# Editing a minibinder against a bacterial N-acetyltransferase domain-containing protein

Target sequence: MIIETERLVLRPWRDEDLEPFAALCGDPQVMRYFLKPLTLEETAALIGRAREKEAEDGFCFRPVERKEDGAFLGMVGLSRPQFPALVPFMPCVEIGWRLARYAWGEGYASEAAGGWLRFGFETLQLNEIVAFTTVTNTPSRKVMERLGMSHDPADDFDHPSVPEDHPLLRHVLYRLSRENWKAGRAERVSR

Starting minibinder, 65 residues: SRQEIVEQLRKLARGWKNPTEEQRETTEAFLAEIERAAREDAALFVKLAREFLVFLYMNGAIDPF

A model of the two together, with the target as the first chain:
């Protein structure tokens, strides 16, 4: 399947995506809210895992391609994280995004995520989609809020893959139920 | 349960493609201690499970996206 939005195509991975994706995964500014940037080999492994999860689950993180010029903008999608149940909200379906710096400030993350939310709630009939990030990741939190997701401070958690003394330890959890997604979408359409 | 979490951690480790011999040895050492702690010491279990996840992440075996 392929998801299209006004400006974007959310399509399967291609071999030529490795080079531009590795460039953004190796960029410290793009990766500032993760423990470290990725090497080329680690980036290739990430793509391989995403392809395997898509084959198993029918979905995972996908490339974002701009229609106007065919540019690779980054990665957006839904995933079932396979973390052990060390946090109370798992199992879950998460939504996430990671865009190249040249794609920032244009609303692409929100647009691509909106297309994935529609697929998740309408086609996959999911009951809830979550997003999480470190407390200091204000840009991603604003995207989560713009998507209509809600944050409850009681859901804050320490990420199990981050060292206990690391500045990125504390995370926030945002949730969006299918009911609230439908209500927010109906309101937007009626206006 | 803690034993279900041990099986989830083993599954993550099995999904790691082409680990070095040192990475395999470290993985097995972690899992042995985690499994023992799962029976004997809940606080140590959580600590070791978290340390193992950090190890997997730092070595590119998993992605916390």
């Amino acid at each position: 399947m392929i998801i299209e939005t006004e400006r974007l195509v959310l399509r399967p991975w291609r071999d030529e995506d490795l080079e531009p994706f590795a460039a953004l995964c190796g960029d410290p500014q793009v990766m500032r809210y993760f423990l470290k940037p990725l090497t080329l080999e680690e980036t290739a492994a990430l793509i391989g895992r995403a392809r395997e999860k898509e084959a198993e689950d029918g979905f995972c993180f996908r490339p974002v391609e701009r229609k106007e010029d065919g540019a690779f903008l980054g990665m957006v999608g839904l995933s079932r994280p396979q973390f052990p149940a060390l946090v109370p909200f798992m199992p879950c379906v998460e939504i996430g995004w990671r865009l190249a710096r040249y794609a920032w400030g244009e609303g692409y993350a929100s647009e691509a995520a909106g297309g994935w939310l529609r697929f998740g709630f309408e086609t996959l009939q999911l009951n809830e989609i979550v997003a999480f990030t470190t407390v200091t990741n204000t840009p991603s939190r604003k995207v989560m809020e713009r998507l209509g997701m809600s944050h409850d401070p009681a859901d804050d958690f320490d990420h199990p893959s981050v060292p206990e003394d690391h500045p990125l330890l504390r995370h926030v959890l945002y949730r969006l139920s299918r009911e609230n997604w439908k209500a927010g979408r109906a309101e937007r359409v009626s206006r | 349960s803690r034993q279900e979490i041990v099986e989830q951690l083993r599954k993550l480790a099995r999904g790691w493609k082409n680990p070095t011999e040192e990475q395999r040895e470290t993985t097995e050492a972690f899992l042995a201690e985690i499994e023992r702690a799962a029976r004997e010491d809940a606080a140590l279990f959580v600590k070791l499970a978290r340390e193992f996840l950090v190890f997997l992440y730092m070595n590119g075996a998993i992605d916390p996206f």

The site on this N-acetyltransferase domain-containing protein includes loops around Leu35, Pro84 and Ser161, a helical stretch around Arg49, and nearby strands. The binder meets it with helix 1, the following loop, helix 3 and its C-terminal tail. All structures and binding outcomes here are computed, not measured.

## Helix 1, helix 3 and the tip of the tail

What happens with Q8W in helix 1 and F65I at the tail's tip?

Result: The variant is a far poorer predicted binder. Binder Trp8 lies against target Gln82, Phe83 and Pro84 but loses glutamine's hydrogen bond to the backbone of target Ala85, while binder Ile5 and Leu9 lose contact with that proline. Position 65 trades target Phe61, Met75, Gly96 and Arg98 for Phe83, Phe132 and His159. Either edit could be responsible.

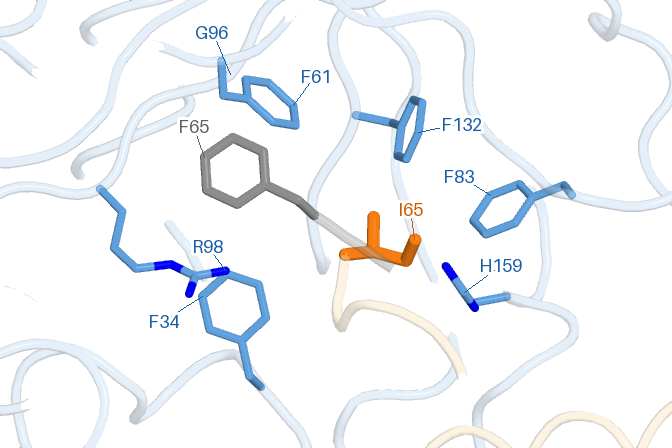
F65I, with the old side chain gray, the new one orange, and target residues including Phe61, Phe83 and Phe132 blue. Dashes in these pictures mark polar contacts in a single prediction; the discussion ignores those that don't recur across predictions.

How does Y57I in helix 3 fare?

Result: It gives a much poorer predicted binder. Binder Tyr57 rests against target Leu35 and Ser161 and hydrogen-bonds to the Leu35 backbone. Isoleucine keeps only the serine contact, and is probably too short to bridge the two loops.

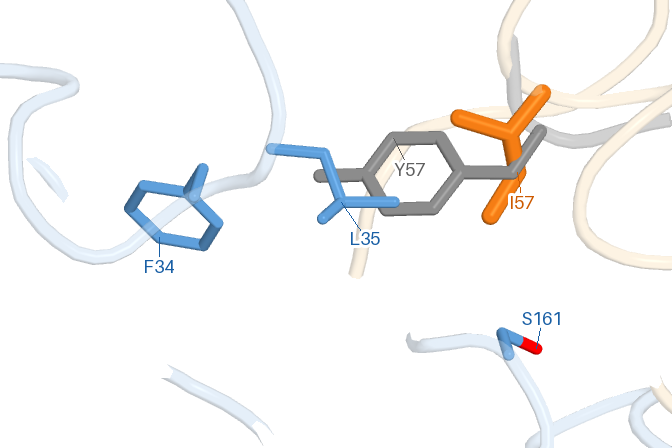
Y57I beside target Phe34, Leu35 and Ser161.

And Y57F at the same position?

Result: This is a poorer predicted binder, though the drop is smaller. Phenylalanine still reaches target Leu35, but loses the hydrogen bond and the contact with target Ser161. Together, these variants suggest that both ring and hydroxyl contribute.

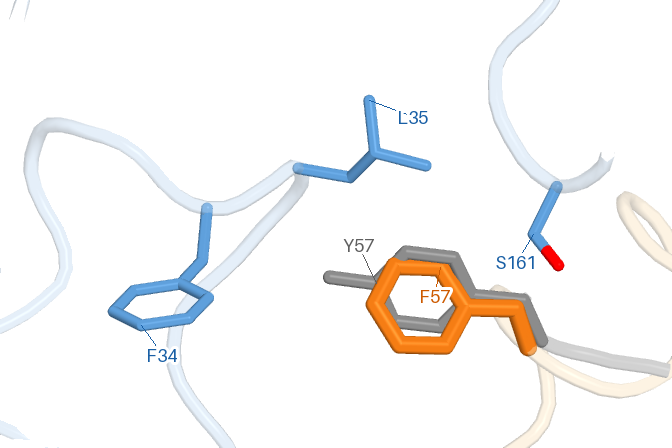
Y57F beside target Phe34, Leu35 and Ser161.

What about R50V in helix 3 with F65V in the tail?

Result: A far poorer predicted binder emerges. Binder Arg50 ordinarily hydrogen-bonds to the backbones of target His159 and Val162 and forms a salt bridge with Glu164, which a valine side chain cannot do. The variant cannot be placed reliably on the target, so its contacts are unknown.

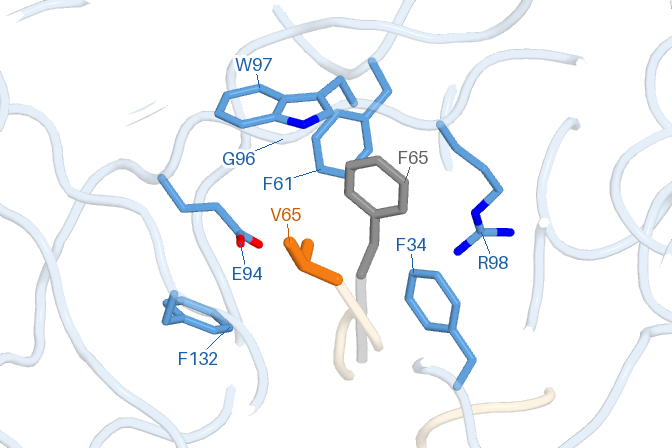
F65V with target residues including Phe61, Gly96 and Arg98.

## The tail and the loop after helix 1

What comes of N59T at the end of helix 3 together with F65Q?

Result: The pair makes a poorer predicted binder. Binder position 59 only grazes target Glu42 before and after. Binder Gln65 gives up phenylalanine's packing and merely brushes target Phe34 and His159, a plausible cause that this variant does not isolate.

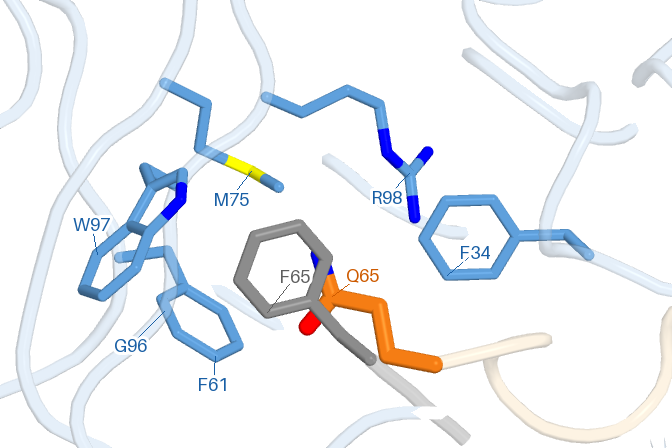
F65Q with target residues including Phe34, Phe61 and Arg98.

How do the loop edits K17T and G60R fare?

Result: This variant is a poorer predicted binder. Where glycine made little contact, binder Arg60 forms a salt bridge with target Glu42 and hydrogen-bonds to the backbones of target Lys36 and Pro37. However, binder Lys17's salt bridge to target Glu52 disappears, and binder Asp63 leaves target Leu46. These losses may outweigh the gains.

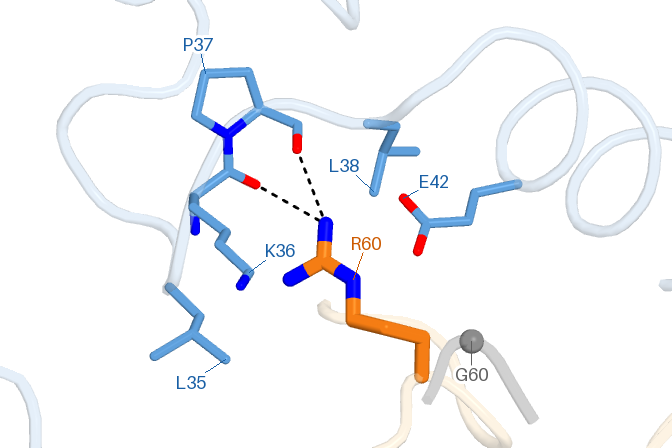
G60R near target Lys36, Pro37 and Glu42.

What does P64Y do in the tail?

Result: It is about as good a predicted binder as the best design so far, and is not kept. Proline hardly meets the target, whereas tyrosine lies against target Phe34, His159 and Val162, and its backbone hydrogen-bonds to Arg98. Binder Tyr57 meanwhile loses its hydrogen bond to target Leu35 and its contact with Ser161, possibly cancelling the benefit.

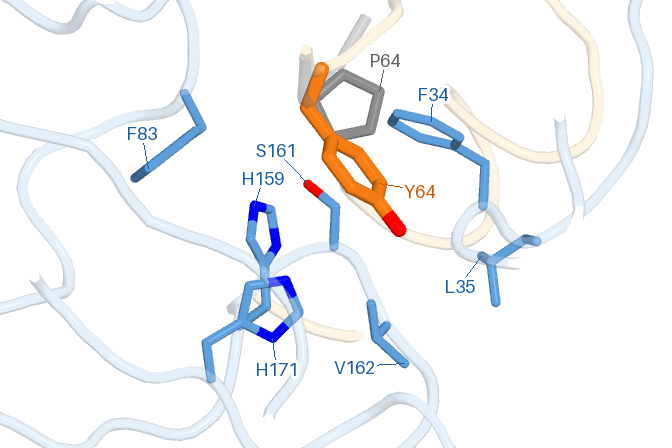
P64Y near target Phe34, His159 and Val162.

What about I62G, also in the tail?

Result: The design becomes a poorer predicted binder. Isoleucine makes only glancing contacts, and glycine adds a backbone hydrogen bond to target Arg49. Yet binder Pro64 replaces Asp63 against target Leu46, and binder Tyr57 loses its hydrogen bond. Glycine's flexibility may let the tail rearrange.

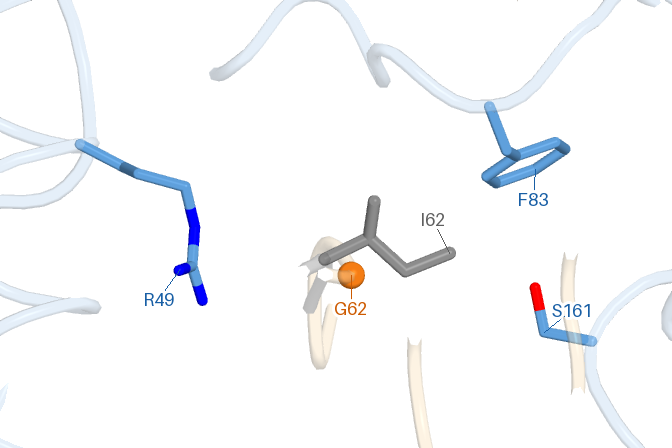
I62G with target Arg49, Phe83 and Ser161.

How does the tail respond to G60K with D63Y?

Result: These edits yield a far poorer predicted binder. Binder Lys60 pairs with target Glu42 but sits near the like charge of target Lys36. Binder Tyr63 contacts target Leu38, Glu42 and Arg49, giving up aspartate's packing with Leu46 and salt bridge with Arg98. Binder Lys17, Arg50 and Tyr57 each lose a polar interaction too, suggesting a widespread shift that new packing elsewhere does not repay.

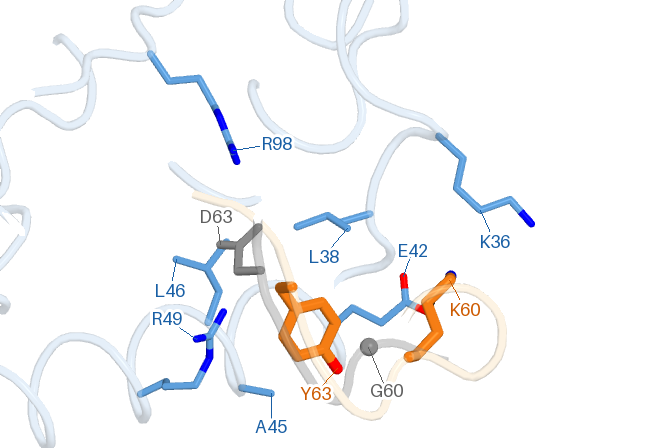
D63Y and G60K with target residues including Lys36, Glu42, Arg49 and Arg98.

## The helical bundle

What follows from A29R in helix 2 and E51K in helix 3?

Result: The variant is a better predicted binder, and both edits are carried forward. Neither position holds a lasting target contact before or after, so contacts do not explain the gain. The binder's more positive charge might play a part.

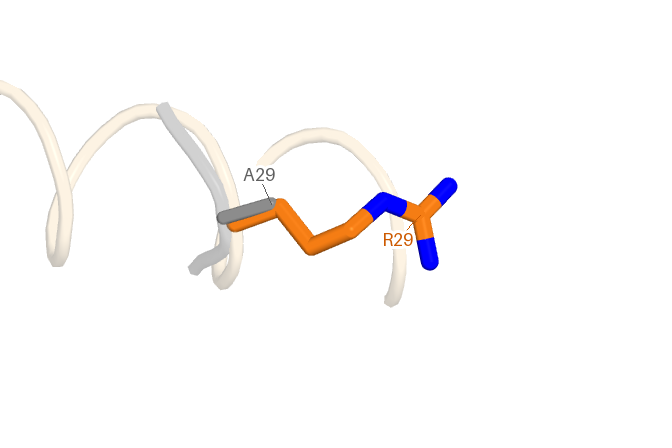
A29R, with no target residue close enough to draw.

What happens on adding E4V in helix 1 and V54T in helix 3?

Result: A better predicted binder results and becomes the best design so far. Binder position 4 has no stable target contact either way. Binder Val54 lay against target Ser161, Val162 and Pro163; the similarly sized threonine keeps the proline contact and hydrogen-bonds to the serine's backbone. That bond may help, but neither edit is tested alone.

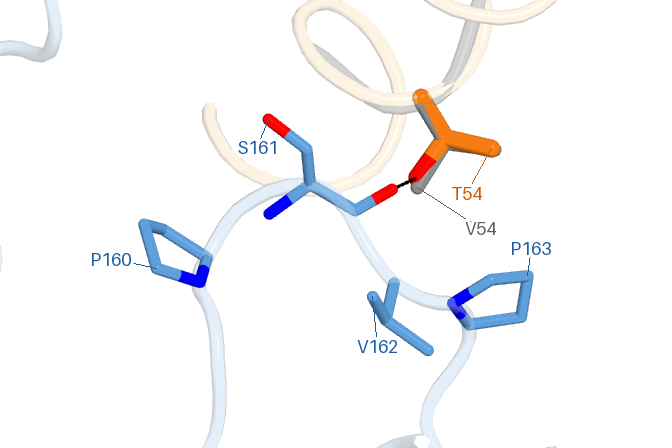
V54T beside target Pro160, Ser161, Val162 and Pro163.

How does R50M in helix 3 fare?

Result: It is a far poorer predicted binder than the best design so far. Methionine preserves packing with target Pro160 but loses the hydrogen bonds to the His159 and Val162 backbones and the Glu164 salt bridge. This target loop appears to need arginine's charged, hydrogen-donating tip.

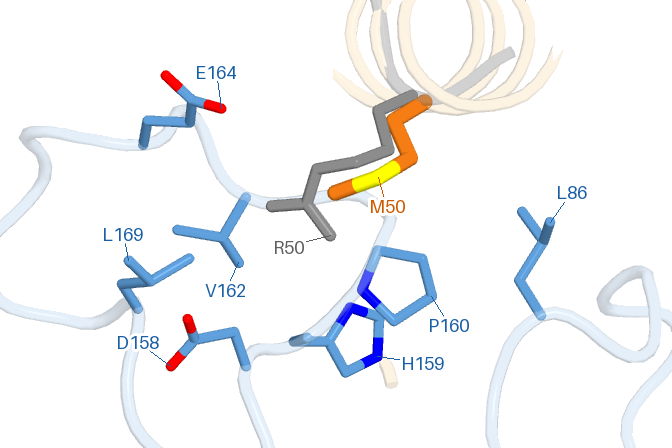
R50M with target residues including His159, Pro160, Val162 and Glu164.

## The tail and adjoining helix 3

What does I62Y do?

Result: It makes a poorer predicted binder. Isoleucine only skims target Arg49 and Ser161, while tyrosine hydrogen-bonds to that serine, so the contacts leave the decline unexplained. Since glycine also fares worse, isoleucine may help shape the tail.

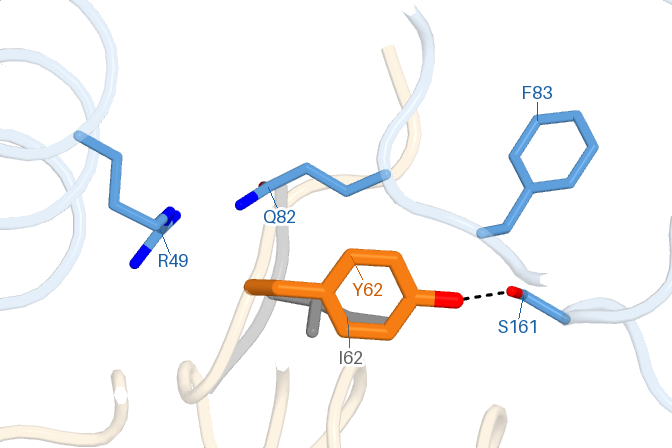
I62Y near target Arg49, Phe83 and Ser161.

What about F65H at the tail's tip?

Result: This is a better predicted binder, and the edit is kept. In the preceding best design, binder Phe65 lies against target Phe83, His159 and His171. Histidine instead settles against target Phe61, Glu94 and Phe132 and hydrogen-bonds to the glutamate, while binder Pro64 gains a backbone hydrogen bond to target His159. A polar ring seems to suit this aromatic pocket with its acidic residue.

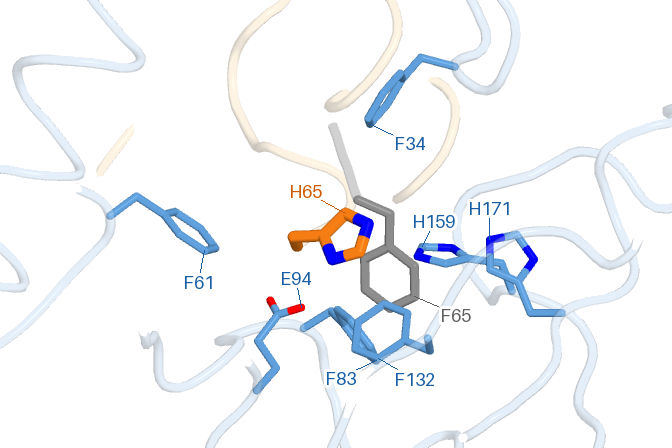
F65H among target residues including Phe61, Glu94 and Phe132.

How does A61Y in the tail compare?

Result: The variant is a poorer predicted binder. Binder position 61 keeps its backbone hydrogen bond to target Arg49, but binder Gly60 loses its own, and binder Leu12 leaves target Pro84. Although binder Pro64 gains packing with target His159, the added bulk may disturb the fit.

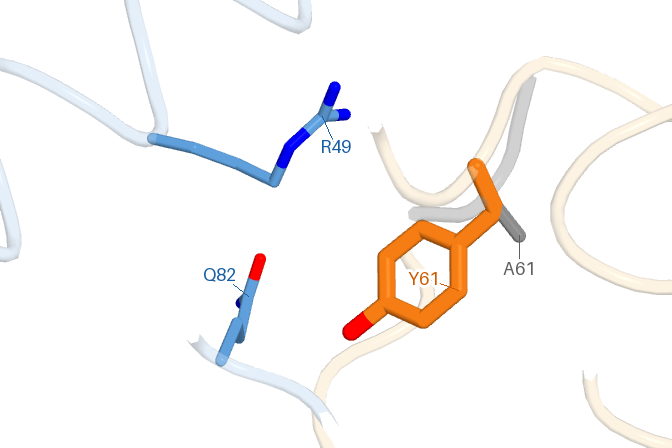
A61Y with target Arg49 and Gln82.

What comes of A49F and M58D, both in helix 3?

Result: Together they give a much poorer predicted binder. Beforehand, binder Ala49 scarcely reaches target Leu86, and binder Met58 rests on target Leu35 and Lys36. No dependable bound arrangement emerges for the variant, so crowding by phenylalanine and lost nonpolar packing with aspartate remain conjectures.

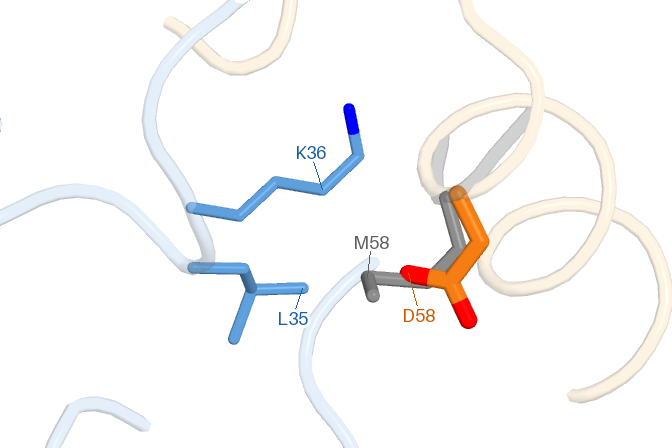
M58D with target Leu35 and Lys36.

## The whole interface

The overall best design carries E4V, A29R, E51K, V54T and F65H, and is a far better predicted binder than the start.

Final sequence: SRQVIVEQLRKLARGWKNPTEEQRETTERFLAEIERAAREDAALFVKLARKFLTFLYMNGAIDPH

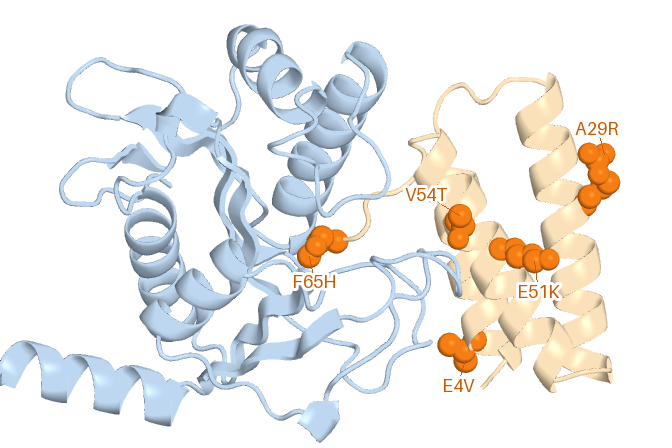
The final complex, with the target pale blue, the binder pale orange, and side chains that differ from the start as orange spheres.

The predictions favor arginine at binder position 50, engaging target Glu164 and the neighboring backbone; tyrosine at 57, bridging target Leu35 and Ser161; and histidine at 65, meeting target Glu94 among aromatic rings. Binder Thr54 and Met58 also appear suitable, though that evidence comes from paired edits. In the final model, binder Ile5, Gln8, Leu9, Leu12 and Leu53 cover the nonpolar target loop around Pro84, while binder Lys17 and Asp63 pair with target Glu52 and Arg49, respectively.

In the binder's tail, the predictions favor keeping Ala61 small and Ile62 in place. They disfavor removing the polar tips of binder Arg50 and Tyr57, and adding large side chains whose new contacts come at the expense of existing hydrogen bonds and salt bridges.